Interviewer: The target is an archaeal Lrp/AsnC family transcriptional regulator: MVDKKSAEIDRSDIEEAMKSYYQDEPVKALIGLKVDTKYTDEIAKAVSLYENIVDVYLVTGDMDLLLKGYFENFKVLKDFLVKEVPKITGVKETKTMQVVTTFKEDGKVIDI

The starting binder is a nanobody, numbered sequentially rather than by an antibody scheme: EVQLVESGGGLVQAGGSLRLSCVASGIDIDDLPMAWYRQPPGNERDWVATIRNENSLYADSVKGRFTVSRDNAKNTLYLQMNSLEPEDTATYYCWDYKNGIWGQGTLVTVSS

Here is the predicted structure of the unmutated complex.
């Protein structure tokens, strides 16, 4: 919650500024989708049309599809989950894991 | 009530062209993912193409020959089919990802 009281520029204002600052940074996320299995192919095709989504995999385990996406900031990620995913029938759950550090990707060591 | 009505199918010689239309009612297709599927006689429904805004994906079997597009003012999805082959013979359906709804289909028969 963003609540900026005019008399309070101390720690709560600093915390909100820090929160807003980090929300403006680019976000890389792994997004698990649990789906109604009769729509798995359809869902995979639909999410692949979002420019933010760079990889889409059918996976085993608790989730059915795993997406990797790049988002300009956290608000764009949130809008994808809250506004865009509901436009696609059959998605039952989402689990989002924001990537903090990429150590190796596509066979290339990056940040160790 | 959301309805999708396909039209434009017919009999065409190999090498010919057809344009299919899918008129949507009860839903505004602007900014929604939409798709074309086809069902060859005696076979399962196969994905053909998906479109969202300016982005589209195509099945390998139709890439370069088919073009999906839409006219938001007419709330209509199109499939331009060129260089038709006998294996393109199928009932073509449009698909609304948001509501999980198919149209009733339009039959395309390609004679050799």
């Amino acid at each position: 919650m963003v609540d900026k009281k005019s008399a309070e520029i101390d720690r709560s204002d600093i915390e909100e500024a820090m929160k807003s600052y980090y929300q403006d940074e680019p976000v890389k996320a792994l997004i698990g989708l649990k789906v109604d299995t009769k729509y798995t192919d359809e869902i995979a095709k639909a999410v692949s049309l979002y420019e933010n989504i760079v990889d889409v995999y059918l996976v085993t385990g608790d989730m059915d599809l795993l997406l990797k996406g790049y988002f300009e900031n956290f608000k764009v990620l949130k809008d994808f989950l809250v506004k865009e995913v509901p436009k696609i029938t059959g998605v039952k759950e989402t689990k989002t894991m924001q990537v903090v550090t990429t150590f190796k990707e596509d066979g290339k060591v990056i940040d160790i | 009530e959301v309805q999708l009505v396909e039209s434009g199918g017919g009999l065409v010689q190999a090498g010919g062209s057809l344009r299919l239309s899918c008129v949507a009612s009860g839903i505004d297709i602007d900014d929604l993912p939409m798709a074309w599927y086809r069902q060859p006689p005696g076979n399962e429904r196969d994905w053909v193409a998906t479109i969202r805004n300016e982005n589209s994906l195509y099945a390998d079997s139709v890439k370069g020959r088919f073009t999906v597009s839409r006219d938001n003012a007419k709330n209509t999805l199109y499939l331009q089919m060129n260089s038709l082959e006998p294996e393109d013979t199928a009932t073509y359906y449009c698909w609304d990802y948001k509501n999980g709804i198919w149209g009733q289909g339009t039959l395309v028969t390609v004679s050799s």

Where do they meet?

Designer: On the target's helical residues E42, K45, A46, S48, L49, E84 and K87, and its loop residues Y39, Y50 and T89. All three binder CDRs and some framework take part. Every structure and outcome here is inferred from computer prediction, not measured. Each variant is compared with the template, the best design so far, and replaces it only if it fares better.

Interviewer: Take Y97R with K98H, in CDR3. Y97 lies against target E42 and A46, K98 against target K87, and their backbones hydrogen-bond to target T89 and K87. My colleague expects poorer binding. Do you?

Designer: Yes, far poorer in the prediction, with no reliable pose. Losing the aromatic ring may hurt, but either swap could be responsible.

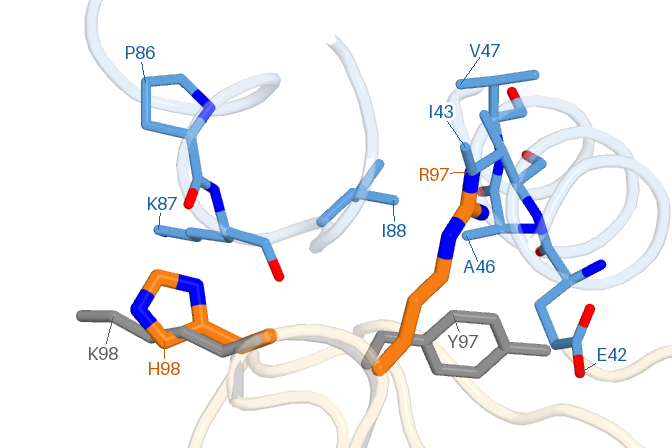
Y97R and K98H near target E42, A46 and K87, with old side chains gray, new ones orange and target residues blue. The close-ups each come from a single predicted structure, whose polar contacts are dashed; the text goes by what most predictions agree on, which may be fewer bonds.

Interviewer: Next, N53L and G100A. N53 in CDR2 has no steady contact, and G100 in CDR3 grazes target Y39 and T89. Is binding more or less avid?

Designer: More avid, as modelled, so this becomes the template. A100 rests on both residues, binder N55 gains a hydrogen bond to target E51, and the Y97 and K98 backbones gain bonds to target T89. The methyl may fill a gap, though L53, still without steady contact, could contribute.

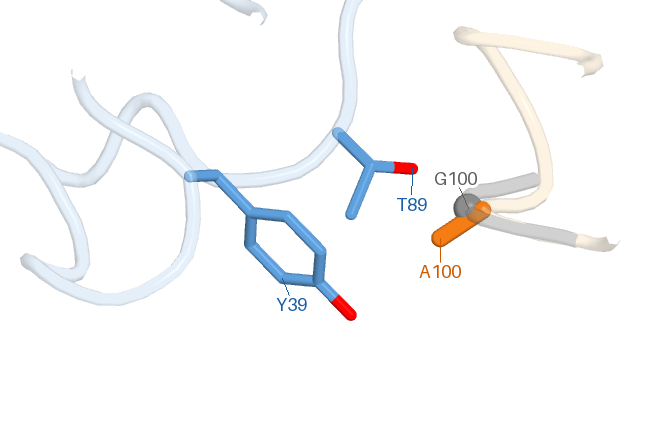
G100A beside target Y39 and T89.

Interviewer: L32 in CDR1 leans on target K87, and T50 in CDR2 on target L49. Do L32F and T50I weaken binding?

Designer: Yes, greatly, by prediction, leaving no dependable pose. Both add bulk, so crowding at either spot is plausible.

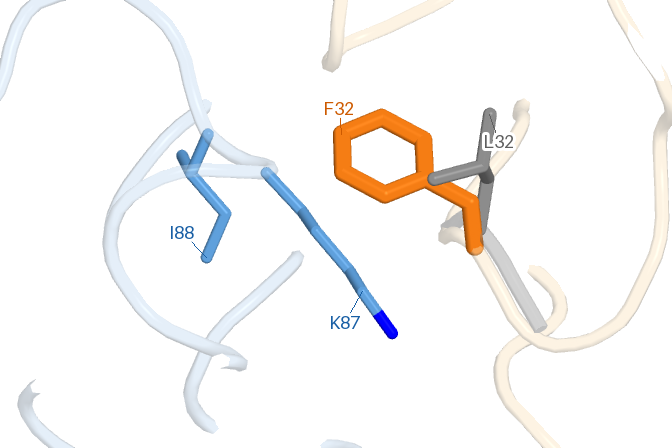
L32F beside target K87 and I88.

Interviewer: N55 in CDR2 hydrogen-bonds to target E51 and the L49 backbone, while A100 touches target Y39 and T89. Do N55R and A100G reduce binding?

Designer: Yes, predicted binding falls. R55 touches L49 and E51 without those bonds, G100 only skims T89, and CDR3 loses two backbone bonds to T89. Those arrived alongside alanine, so its removal may matter.

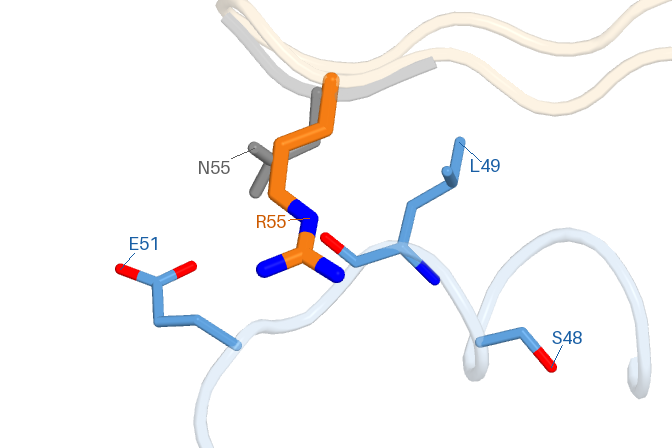
N55R near target S48, L49 and E51.

Interviewer: Estimate the effect of L32T with N55L, replacing the leucine on target K87 and that same hydrogen-bonding asparagine.

Designer: They likely impair binding. T32 bonds to the K87 backbone, while L55 merely rests against target L49 and E51. The new polar contact may not repay the lost packing and hydrogen bonds.

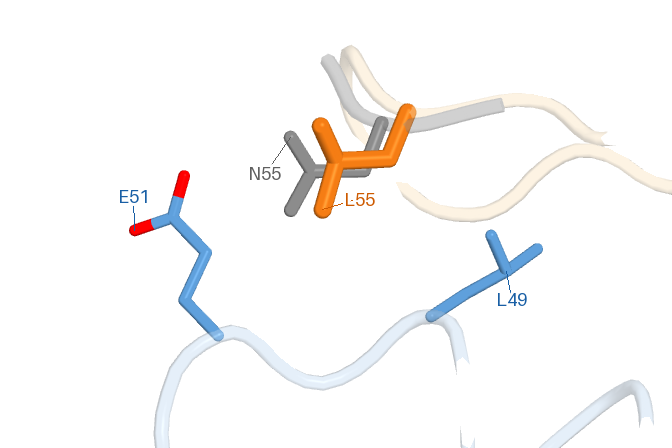
N55L beside target L49 and E51.

Interviewer: K98 lies along target K87, its backbone bonded to K87 and T89. My colleague thinks K98T binds more poorly. True?

Designer: The prediction agrees. T98 keeps those contacts and adds a bond to the K87 backbone, but binder P33 loses touch with target A46. The contacts don't clearly explain the drop.

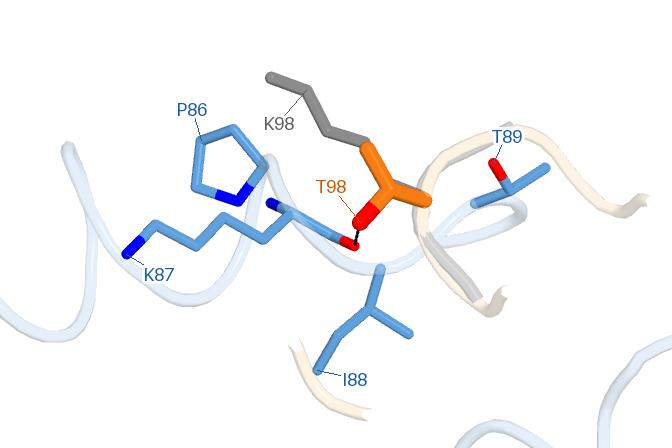
K98T near target P86, K87 and T89.

Interviewer: E54 in CDR2 has no steady contact, and N55 bonds to target L49 and E51. After E54T and N55R, is binding tighter or looser?

Designer: Looser, the model suggests. T54 makes no steady contact either, and R55 only touches E51. The missing hydrogen bonds may be the cost, though E54T could share the blame.

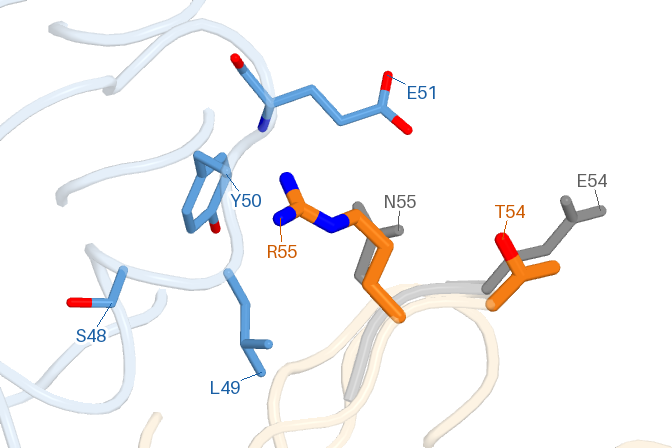
E54T and N55R near target L49, Y50 and E51.

Interviewer: T50 sits on target L49, whose backbone N55 bonds to. Do T50W and N55I weaken binding?

Designer: Yes, severely in the prediction, and no credible pose emerges. Tryptophan may be too large, and isoleucine's side chain cannot hydrogen-bond.

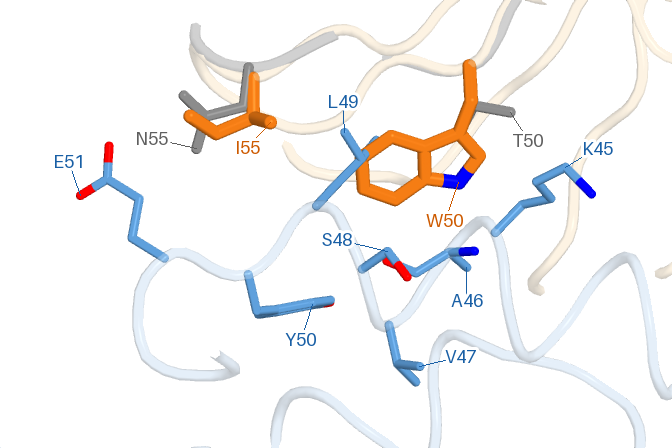
T50W and N55I near target A46, L49 and E51.

Interviewer: P33 in CDR1 touches target A46, and K98 lies along target K87. Do P33Y and K98R reduce binding?

Designer: Yes, computed binding drops sharply, with no trustworthy pose. Either larger side chain might fit badly.

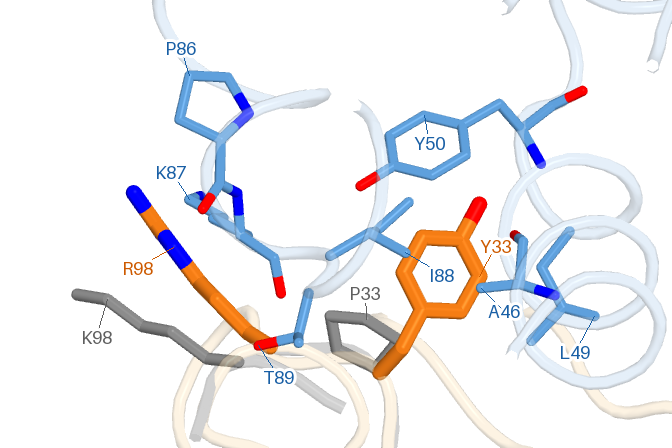
P33Y and K98R near target A46, Y50 and K87.

Interviewer: Now N55R with N99S. N55 bonds to target L49 and E51, and N99 in CDR3 brushes target T89. What is your estimate?

Designer: They likely improve binding, and this becomes the template. R55 both rests on L49 and bonds to its backbone, S99 has no steady contact, and binder framework Y37 gains a hydrogen bond to target E42. Arginine lost out with other partner swaps, so its value seems to depend on context, or serine supplies the gain.

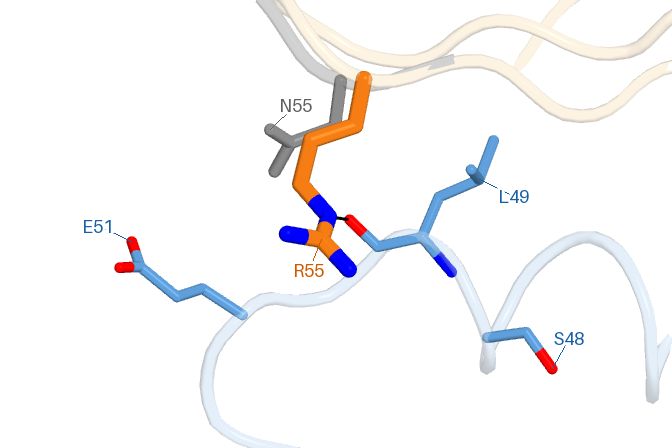
N55R beside target S48, L49 and E51.

Interviewer: Y97 covers target E42 and A46, and K98 target K87. My colleague expects Y97G with K98R to bind more poorly. Your opinion?

Designer: The prediction backs your colleague by a wide margin, and gives no settled pose. Glycine removes the ring and may loosen the loop, though arginine could also hurt.

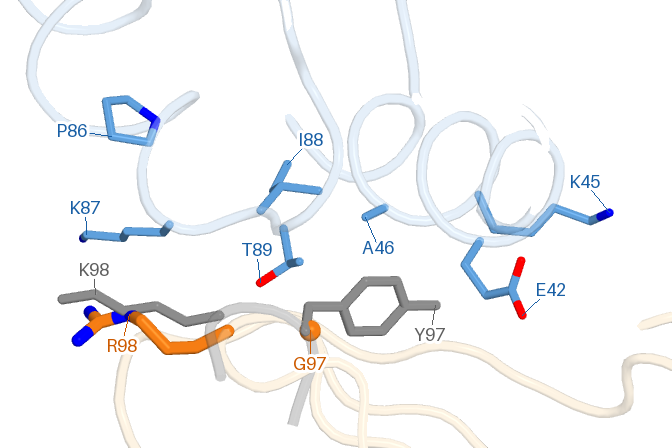
Y97G and K98R near target E42, A46 and K87.

Interviewer: In CDR2, I51 grazes target L49, and L57 contacts target K45 and L49. After I51W and L57I, is binding more or less avid?

Designer: Much less, as modelled, and the pose is uncertain. Tryptophan's bulk or isoleucine's earlier branching might distort the surface meeting L49.

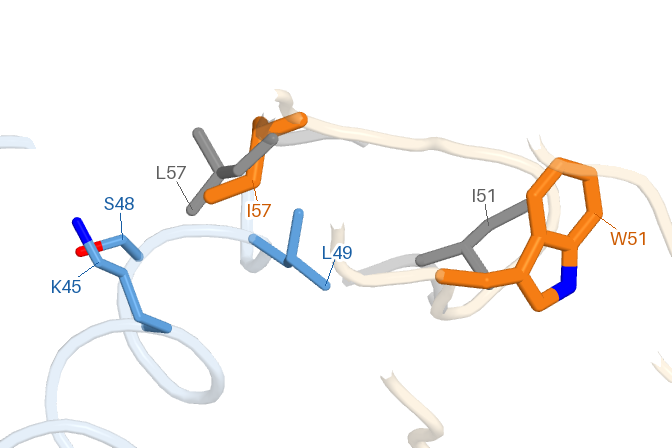
I51W and L57I near target K45, S48 and L49.

Interviewer: Does K98Y alone weaken binding? It replaces the lysine running alongside target K87.

Designer: Yes, drastically by prediction, without a reliable pose. Since threonine also fell short, this spot may suit lysine's slender, flexible chain or its charge.

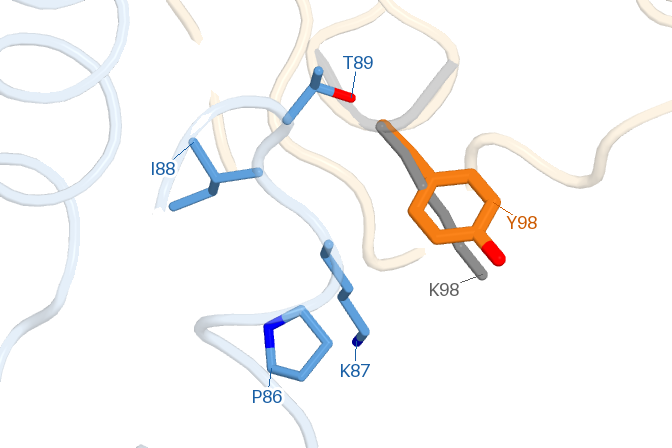
K98Y near target P86, K87 and T89.

Interviewer: R52 in CDR2 lies on target L49 and Y50, hydrogen-bonds to Y50 and forms a salt bridge with target E84. A100 touches target Y39 and T89. Do R52M and A100Q reduce binding?

Designer: Yes, predicted binding falls, and the binder sits differently. M52 touches target E51, while Q100 meets target K28 and hydrogen-bonds to target V99 and T102. Losing the salt bridge, or crowding position 100, may undo the original fit.

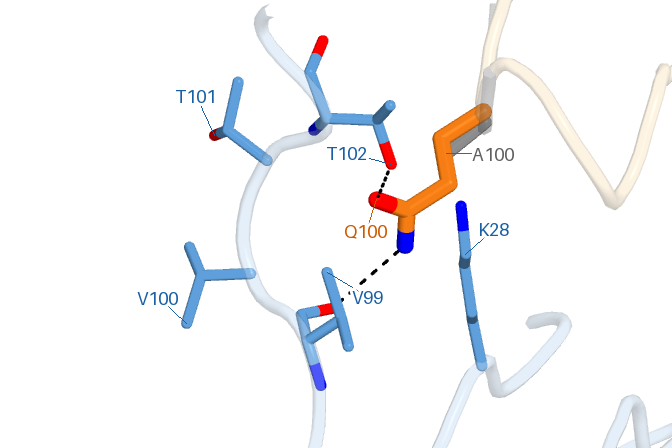
A100Q with target K28, V99 and T102.

Interviewer: D31 in CDR1 forms a salt bridge with target K87, but sits near the like-charged target E84. Estimate the effect of D31R.

Designer: It likely impairs binding greatly, and no convincing pose remains. Pairing with K87 apparently matters more than avoiding E84, and arginine would repel that lysine.

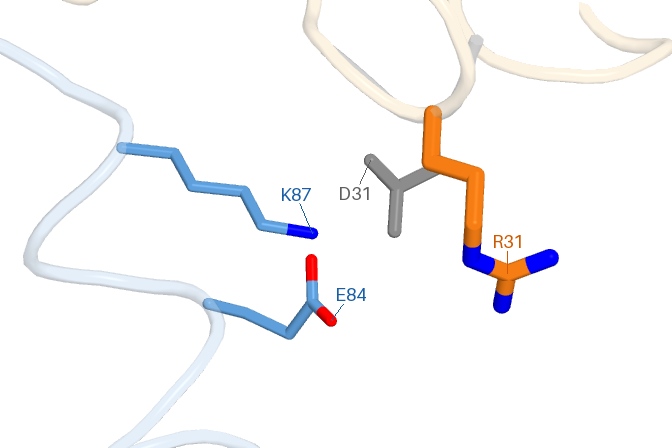
D31R near target E84 and K87.

Interviewer: My colleague thinks Y97R alone, replacing the ring on target E42 and A46, binds more poorly. Is that so?

Designer: Yes, far more poorly in the prediction, with no dependable pose. Arginine could in principle pair with E42, but the site seems to prefer a flat ring.

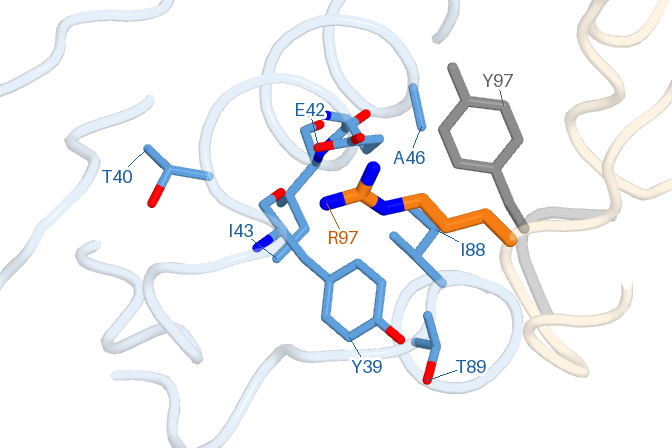
Y97R near target Y39, E42 and A46.

Interviewer: D31 and K98 both contact target K87. After D31N and K98Y, is binding tighter or looser?

Designer: Far looser, as computed, and the pose is unresolved. Asparagine cannot make the salt bridge, but K98Y was already this damaging alone, so we learn little about D31N.

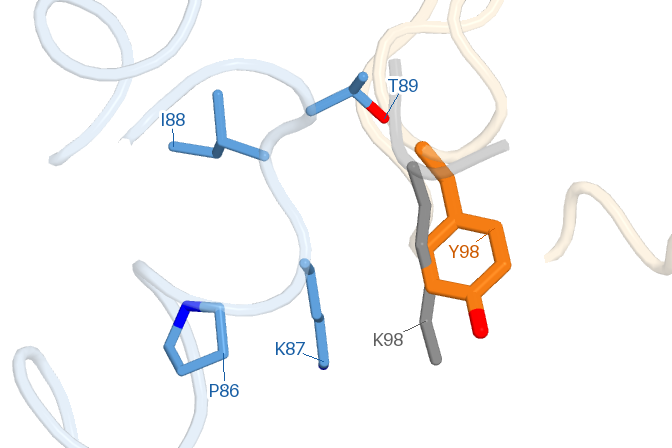
K98Y beside target K87, I88 and T89.

Interviewer: P33 touches target A46. Does P33I weaken binding?

Designer: No, it greatly strengthens predicted binding, and becomes the template. I33 keeps A46 and also reaches target Y50 and I88, while binder Y97 gains a hydrogen bond to the target E42 backbone. Isoleucine probably fills a hydrophobic hollow that proline left partly empty.

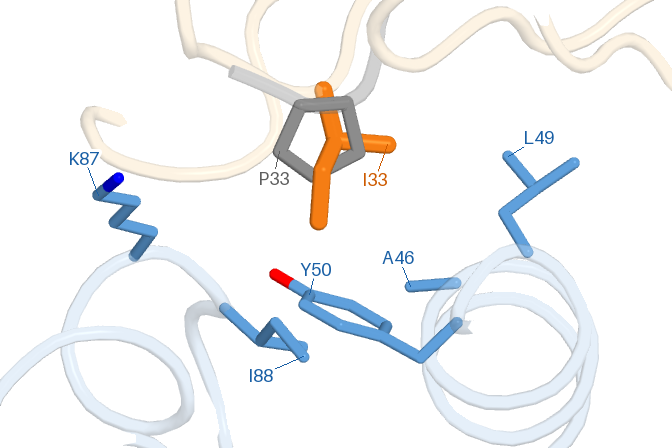
P33I among target A46, Y50 and I88.

Interviewer: Which design is best overall?

Designer: That one, carrying P33I, N53L, N55R, N99S and G100A. It has a confident modelled interface and is predicted to bind far better than the start: EVQLVESGGGLVQAGGSLRLSCVASGIDIDDLIMAWYRQPPGNERDWVATIRLERSLYADSVKGRFTVSRDNAKNTLYLQMNSLEPEDTATYYCWDYKSAIWGQGTLVTVSS

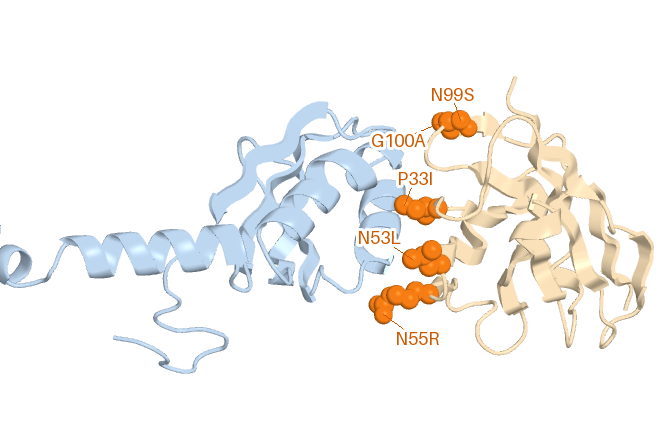
The final complex, with the target pale blue, the binder pale orange and side chains that differ from the start as orange spheres.

Interviewer: What does this target want from a binder?

Designer: The predictions favor a hydrophobic center with polar anchors around it. Isoleucine at binder position 33 fits against target A46, Y50 and I88, the clearest single gain. Binder Y97 supplies a ring over target E42 and A46, and the backbones of 97 and 98 bond to target T89 and K87. Position 98 does best with lysine, and 31 with an acid facing target K87.

The favored design also keeps binder R52 paired with target E84, T50 and L57 on target L49, and L32 on target K87. Its W47 meets target K45, and its W95 target Y39, E42 and T89, though neither was varied. A small alanine at 100 and a bond from 55 to the target L49 backbone look helpful, but were only tested in paired swaps.

The predictions disfavor arginine at 31 or 97, and tyrosine or threonine at 98. Added bulk at 32, 50 or 51 also looks risky, although those swaps never came alone.